# A minibinder against isopentenyl-diphosphate Delta-isomerase

Our target was a gammaproteobacterial isopentenyl-diphosphate Delta-isomerase, with this sequence: MTPTQRHHVVLVSPEGEPKGTAEKLEAHQQGWLHSAFSLMLYRLNQDGEREFLLQRRADSKYHSGGLWTNTCCSHPKKDEPVAAAAKRRLYEELGIARPLDFAMGPVFIYRAELDNGLVEHEWDQVIACEVNHVEMILNPDEVSDCRWWSEQDIQAALADSPEQFTAWFSQVFAHICAMTPAHAMA

Our starting point was this 92-residue minibinder: HLERIYRFLMGEMRRYGAREDRDIAALASGARMSRRSAARRGLSLREREALAQREALRNFRRFLRRLGFSRREIRRMAPTARSILKFYFDPD

In silico complex, binder last:
Amino acid sequence: MTPTQRHHVVLVSPEGEPKGTAEKLEAHQQGWLHSAFSLMLYRLNQDGEREFLLQRRADSKYHSGGLWTNTCCSHPKKDEPVAAAAKRRLYEELGIARPLDFAMGPVFIYRAELDNGLVEHEWDQVIACEVNHVEMILNPDEVSDCRWWSEQDIQAALADSPEQFTAWFSQVFAHICAMTPAHAMA
Amino acid sequence: HLERIYRFLMGEMRRYGAREDRDIAALASGARMSRRSAARRGLSLREREALAQREALRNFRRFLRRLGFSRREIRRMAPTARSILKFYFDPD
């Protein structure tokens, strides 16, 4: 992968159709909608309750450093399927290399103005994956901590101290809960 | 001033990307590399990116001085430029 490819994003229509690529800085300066994903790994404990693998972002991250969030989120590269992007970033951030069966969830559009005047505008594909056990080697440049949280603990923490989570986390978590099998069946 | 910062830094990052692409292609083909290019290949990706950020900030300050900005004005604008560079090099 070349540096030119590393610093480009895939532009998309609101319906998710690819519209070419753009240099990352220009896309965020202009607020153009681009492809992204948010992945959550989960498991069922002995009582059948869901636990979710959350990461704490490294303090050095450009935005939301030190905050807890879903397992992994990032941008697909040109011509990179979103599942391949998720697998690649799981390895790069958390050292997870085992085969995984990703379940594609809903998409939501996320837009936020950053402190430096740039605009995040993402067509965010939610992805879930059930695992039983994962070995991890954290990349300290990306991730400062990674823990299994019970669904109850996440719900309590969101109610009591929401500021410890990234701004997008609560929406991602709601989508994950709605799509995973341990939740009450509709 | 924000648009001027973005435009300058986009130019710097395009030059950085082109330089990296040339170095990688030369390494892959076994082509001859300058001393400066060879030295860069001895650094980690993270080290090369740190150098690129420092270089871009140095060039940005020089650019603003040529446009007539005071040292105080440049000092006030530098944090925004640094933040944008940090964003650009974040793999996220």

Let's begin with the site. The binder's first helix lay against target Thr2, Pro3, Leu25 and Gln29, and reached the target loop from Asn116 to Leu118. Its fourth helix met that same loop, along with target His7, Tyr62 and the stretch from Glu23 to His28. Its tail ran among charged target residues, including Lys61 and Glu142.

Nothing here was measured experimentally: the structures and binding effects were all computational predictions. Each mutant was made from the running best and compared with it, and its changes were carried forward only if computed binding went up.

## The fourth helix and its neighbours

The first mutant carried F89I, and computed binding went down. Binder Phe89, in the fourth helix, had only grazed target His7, yet with isoleucine there the binder could not be placed reliably. So faint a contact did not explain the result. Perhaps the ring supported the binder's own fold, or a beta-branched residue suited the helix less well.

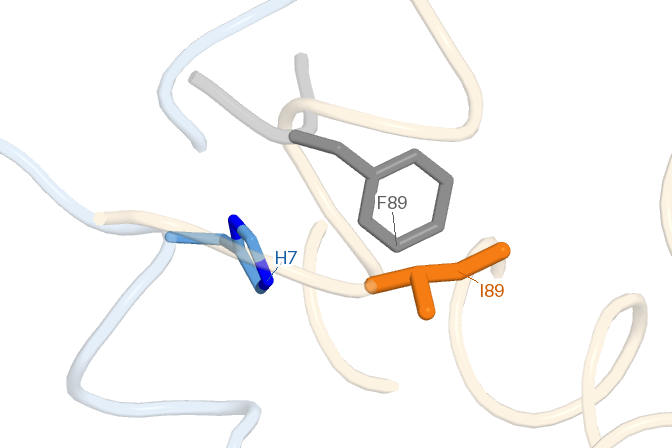
F89I near target His7, with the mutant laid onto the earlier pose, the old side chain in gray, the new one in orange and the target residue in blue. Dashes in these pictures mark polar contacts in a single prediction; only those that persist from model to model count as bonds in the text.

With K86Q, computed binding fell. Binder Lys86 had hydrogen-bonded to the backbone of target Ser60 and rested against target Tyr62. The mutant gave no trustworthy pose to inspect. Glutamine is shorter and uncharged, so it may have been unable to lie along the ring and reach the backbone as lysine did.

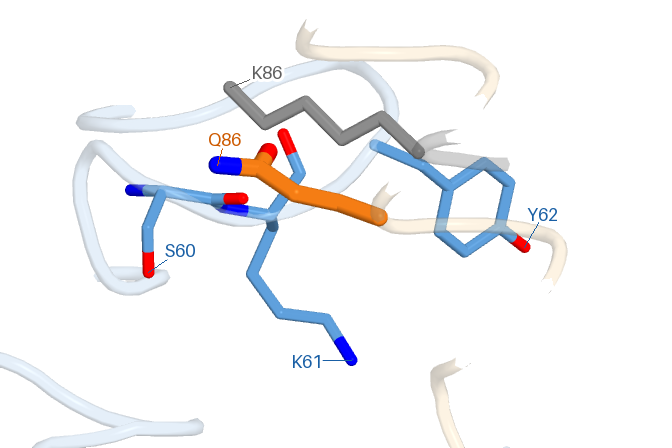
K86Q beside target Ser60, Lys61 and Tyr62.

## Around target Gln29 and the Asn116 loop

Next came Y6R+Y88S, which lowered computed binding. Binder Tyr6 had leaned on target Gln29 and Leu118 while hydrogen-bonding to the backbone of Asn116 and Gly117. Binder Tyr88 had covered target His7 and Glu23, with a backbone hydrogen bond to His7. With both rings gone, the binder's placement became uncertain, and either change could have been responsible.

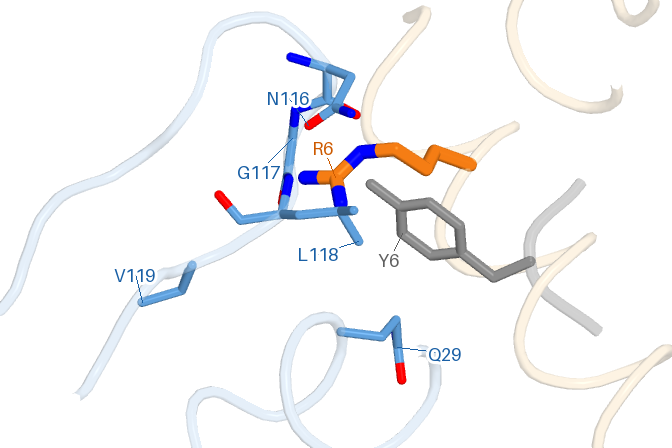
Y6R, laid onto the earlier pose, with target Gln29, Asn116, Gly117, Leu118 and Val119.

Y6H sent computed binding up, and this mutant became the running best. Binder His6 kept the tyrosine's contacts with target Gln29 and Leu118 and its hydrogen bond to the Asn116 backbone, but now rested against Gly117 instead of bonding to it. Binder Thr80 also reached target Asn116, although binder Arg46 and Tyr88 lost some packing. A smaller polar ring plausibly fitted more comfortably beside this loop.

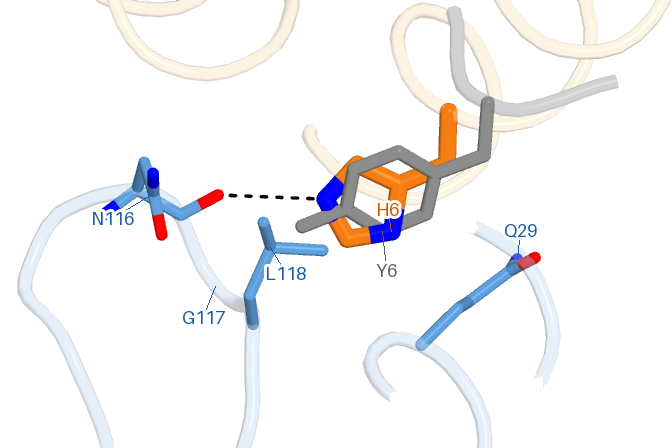
Y6H among target Gln29, Asn116, Gly117 and Leu118.

## The target's N-terminus and the surface around Tyr62

When D21W was introduced, computed binding dropped sharply. In the running best, binder Asp21 had hydrogen-bonded from the first helix to target Thr4. Tryptophan found no lasting contact at all. The likely cost was trading a polar anchor for a bulky ring with nowhere to settle, and new contacts from binder His6 and Tyr88 did not make up for it.

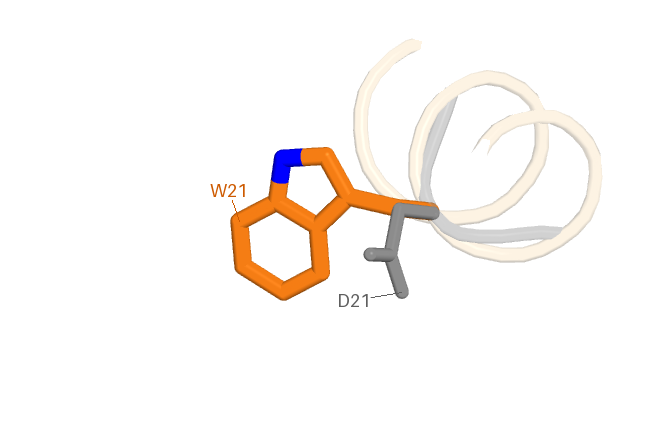
D21W, with the old binder laid onto the new pose and no target residue near enough to draw.

The K86I mutant took computed binding a long way down. Binder Lys86 had still been lying against target Tyr62, and with isoleucine no dependable pose emerged. Neither a polar nor a hydrophobic replacement had matched lysine, which suggested that its long, flexible chain, its charge, or both mattered here.

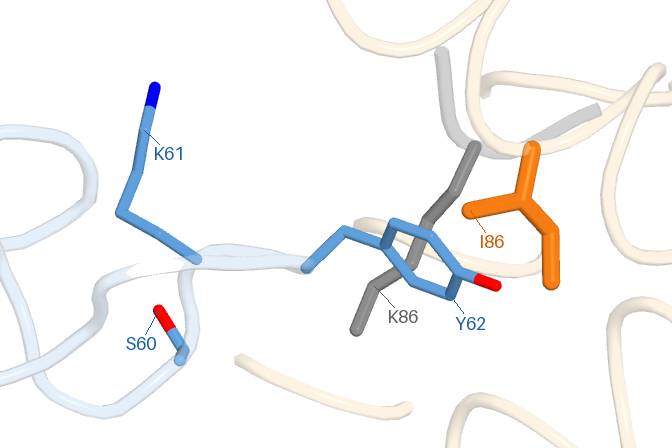
K86I beside target Ser60, Lys61 and Tyr62.

F87W left computed binding about level. Binder Phe87 had nestled among target Lys24, Leu25, His28, Tyr62 and Leu118, with its backbone hydrogen-bonded to Lys24, and tryptophan kept all of that. Binder Tyr88 and Asp90 gained contacts, while binder Ser83 lost its hydrogen bond to target Asn116. The pocket apparently accepted a larger aromatic ring without rewarding it, so phenylalanine stayed.

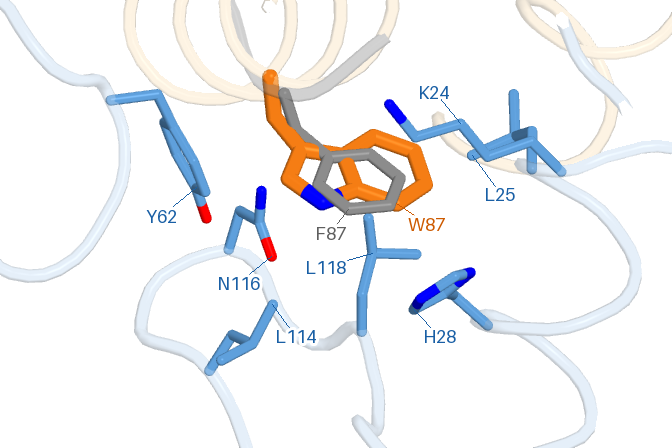
F87W among target Lys24, Leu25, His28, Tyr62 and Leu118.

## Along the first helix and the rest of the bundle

Computed binding rose with M10L+D21E, and both changes entered the running best. Binder Leu10 touched target Leu25 and Glu26, just as methionine had. Binder Glu21 kept the hydrogen bond to target Thr4 and added packing against Pro3, probably thanks to its extra methylene. Along the same helix, binder Arg14 gained a salt bridge to target Glu26, and the binder's His6 backbone bonded to target Gln29. The helix may have seated better, but neither change could be credited alone.

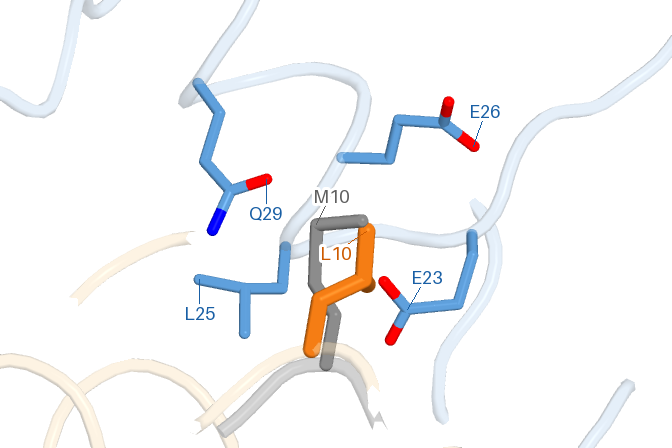
M10L with target Glu23, Leu25, Glu26 and Gln29.

For G17V+N59D, computed binding went up, and the pair was carried forward. Binder Gly17 had scarcely reached target Pro3, whereas valine pressed against Pro3, Thr4 and His7. Binder Glu21 also gained a hydrogen bond to the backbone of target Thr4. Binder position 59, in the third helix, had no persistent target contact before or after. Filling the space beside glycine was the more visible explanation, although the changes were never separated.

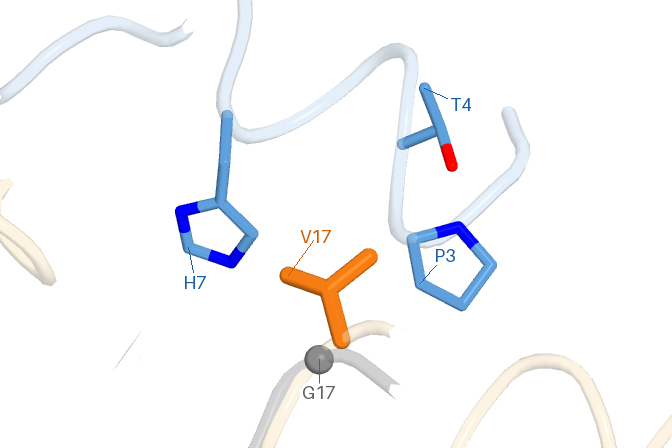
G17V with target Pro3, Thr4 and His7.

The single change P79A raised computed binding and joined the running best. Neither proline nor alanine at this binder position held any contact with the target. Elsewhere, binder Tyr16, Tyr88 and Asp90 gained packing against target His7, Glu23 and Lys61, respectively. Binder Leu10 left target Leu25, and Tyr88 lost its backbone bond to His7. Proline lacks the amide hydrogen that a helix relies on, so alanine may have helped indirectly by making the fourth helix more regular.

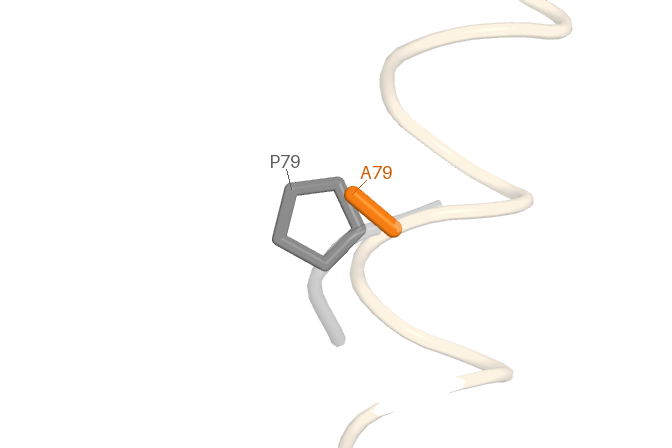
P79A, with no target residue near enough to draw.

## Target Thr4 and the pocket beside His28

With E21H+F89Y, computed binding fell steeply. Binder His21 still touched target Pro3 and hydrogen-bonded to Thr4, but lacked glutamate's bond to the Thr4 backbone. Binder Tyr89 lay against target His7, as phenylalanine had by then. Binder Leu2, Val17 and Tyr88 lost some packing, while the gains included a salt bridge from binder Glu20 to target Arg6. Losing the carboxylate may have loosened the first helix, though the contacts neither explained the size of the fall nor cleared Tyr89.

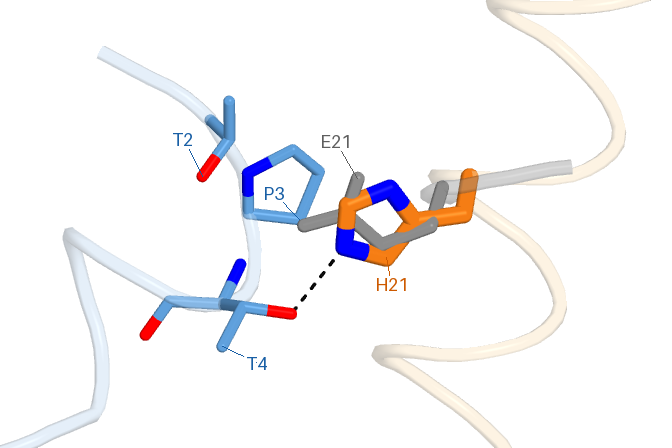
E21H with target Thr2, Pro3 and Thr4.

L45I+F87W brought computed binding down. Binder Leu45, in the third helix, had rested on target Arg6, which isoleucine only brushed. Binder Trp87 kept the phenylalanine's pocket neighbours, but this time lost the backbone hydrogen bond to target Lys24, and contacts shifted elsewhere too. It would be tempting to blame L45I, but F87W had been neutral in an earlier running best, so either change could have contributed here.

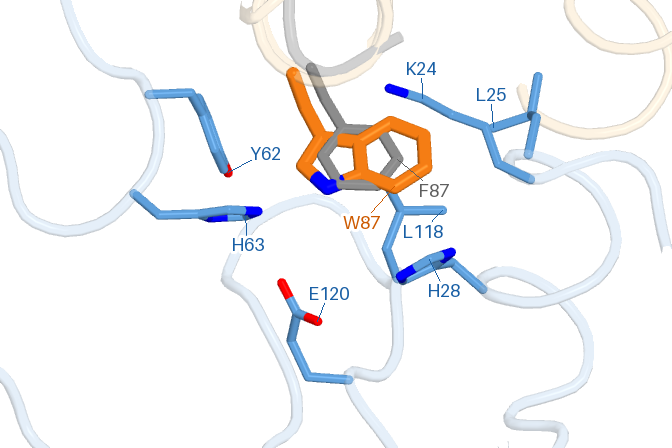
F87W with target Lys24, Leu25, His28, Tyr62, His63, Leu118 and Glu120.

The pair E21D+F87A produced a large drop in computed binding. Binder Ala87 kept the backbone bond to target Lys24, but its packing shrank to Tyr62 alone. Binder Asp21 still bonded to target Thr4, yet no longer reached that residue's backbone or Pro3. An emptied pocket and a shortened anchor were both plausible costs, and this mutant could not tell them apart.

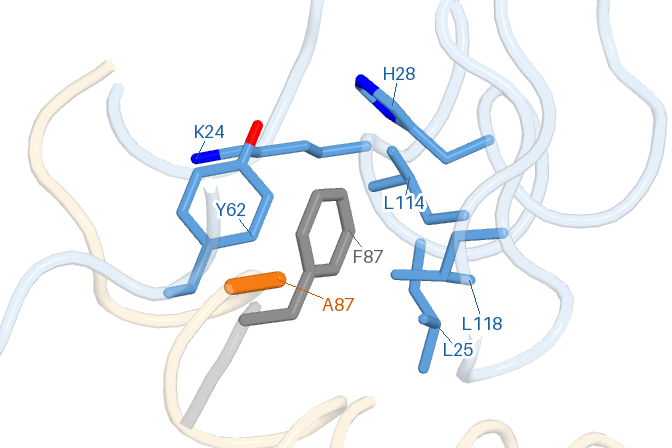
F87A with target Lys24, Leu25, His28, Tyr62, Leu114 and Leu118.

E21I came on its own, and computed binding declined. Binder Ile21 preserved the contact with target Pro3, but its hydrocarbon side chain could not make glutamate's hydrogen bonds to Thr4. Nearby, binder Tyr16 slipped off target His7 and binder Val17 off target Pro3. Together with the tryptophan result, this suggested that hydrophobic bulk was a poor substitute for hydrogen bonding at this position.

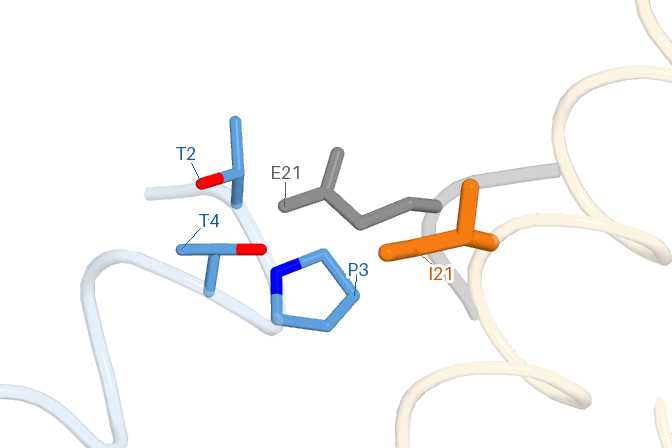
E21I with target Thr2, Pro3 and Thr4.

## Across the target's Lys24 to Gln29 helix

After L10R+P91Q, computed binding stayed about where it was, and neither change was kept. Binder Leu10 had touched target Glu23 and Glu26; arginine lay against Leu25 and Glu26 and hydrogen-bonded to Gln29. In the tail, binder Gln91 exchanged proline's contact with target Glu142 for hydrogen bonds to target Lys61 and Arg89. However, binder Arg14 lost its salt bridge to target Glu26, and binder His6 its backbone bond to target Gln29. The gains and losses may simply have cancelled.

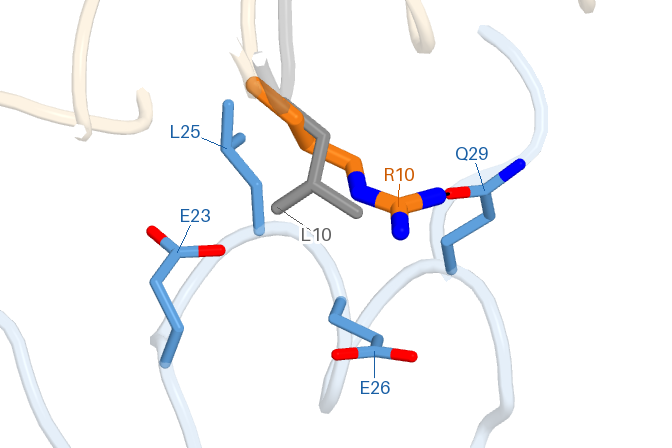
L10R with target Glu23, Leu25, Glu26 and Gln29.

Computed binding went far down with L10F+F87I. Binder Phe10 merely skimmed target Glu23, Leu25 and Glu26, making less contact than leucine had. Binder Ile87 retained the backbone bond to target Lys24 and touched Tyr62 and Leu118, but gave up packing against Lys24, Leu25 and His28. The binder also lost its Arg14 salt bridge and the bond from its Lys86 to target Ser60. As with alanine, the result fitted a pocket that preferred an aromatic ring, though once more a second change clouded the inference.

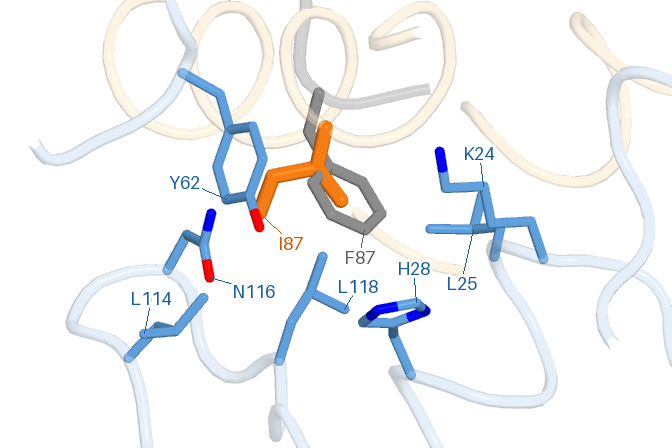
F87I among target Lys24, Leu25, His28, Tyr62 and Leu118.

## The interface as a whole

The best design overall was the one reached with P79A, carrying Y6H+M10L+G17V+D21E+N59D+P79A. Its computed binding was far above that of the starting design, and its interface was predicted with confidence.

Here is its sequence: HLERIHRFLLGEMRRYVAREERDIAALASGARMSRRSAARRGLSLREREALAQREALRDFRRFLRRLGFSRREIRRMAATARSILKFYFDPD

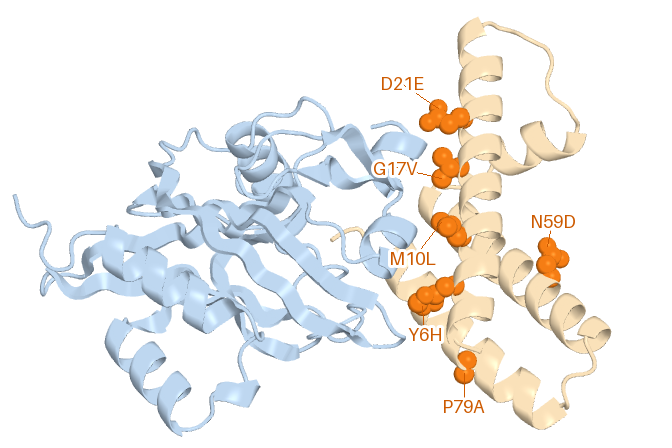
The whole final complex, with the target in pale blue, the binder in pale orange and the side chains that differ from the start as orange spheres.

So what did this target want from a binder? Along the binder's first helix, the predictions favored a compact polar ring, histidine, at position 6, against target Gln29 and the Asn116 loop. They also favored designs with a small hydrophobic valine at 17, against target Pro3, Thr4 and His7, and glutamate at 21, long enough to touch Pro3 while hydrogen-bonding to Thr4. Both arrived with partner changes, as did binder Leu10, which sat near the salt bridge from binder Arg14 to target Glu26.

On the binder's fourth helix, the predictions favored alanine over proline at 79, lysine at 86 beside target Ser60 and Tyr62, and an aromatic ring at 87 in the pocket formed by target Lys24, Leu25, His28, Tyr62 and Leu118. Phenylalanine was enough there.

The clearest things to avoid, judging by computed binding, were hydrophobic residues at binder position 21, glutamine or isoleucine at 86, and isoleucine at 89. With less certainty, because the changes came in pairs, the predictions also argued against removing the rings at binder positions 6, 87 and 88.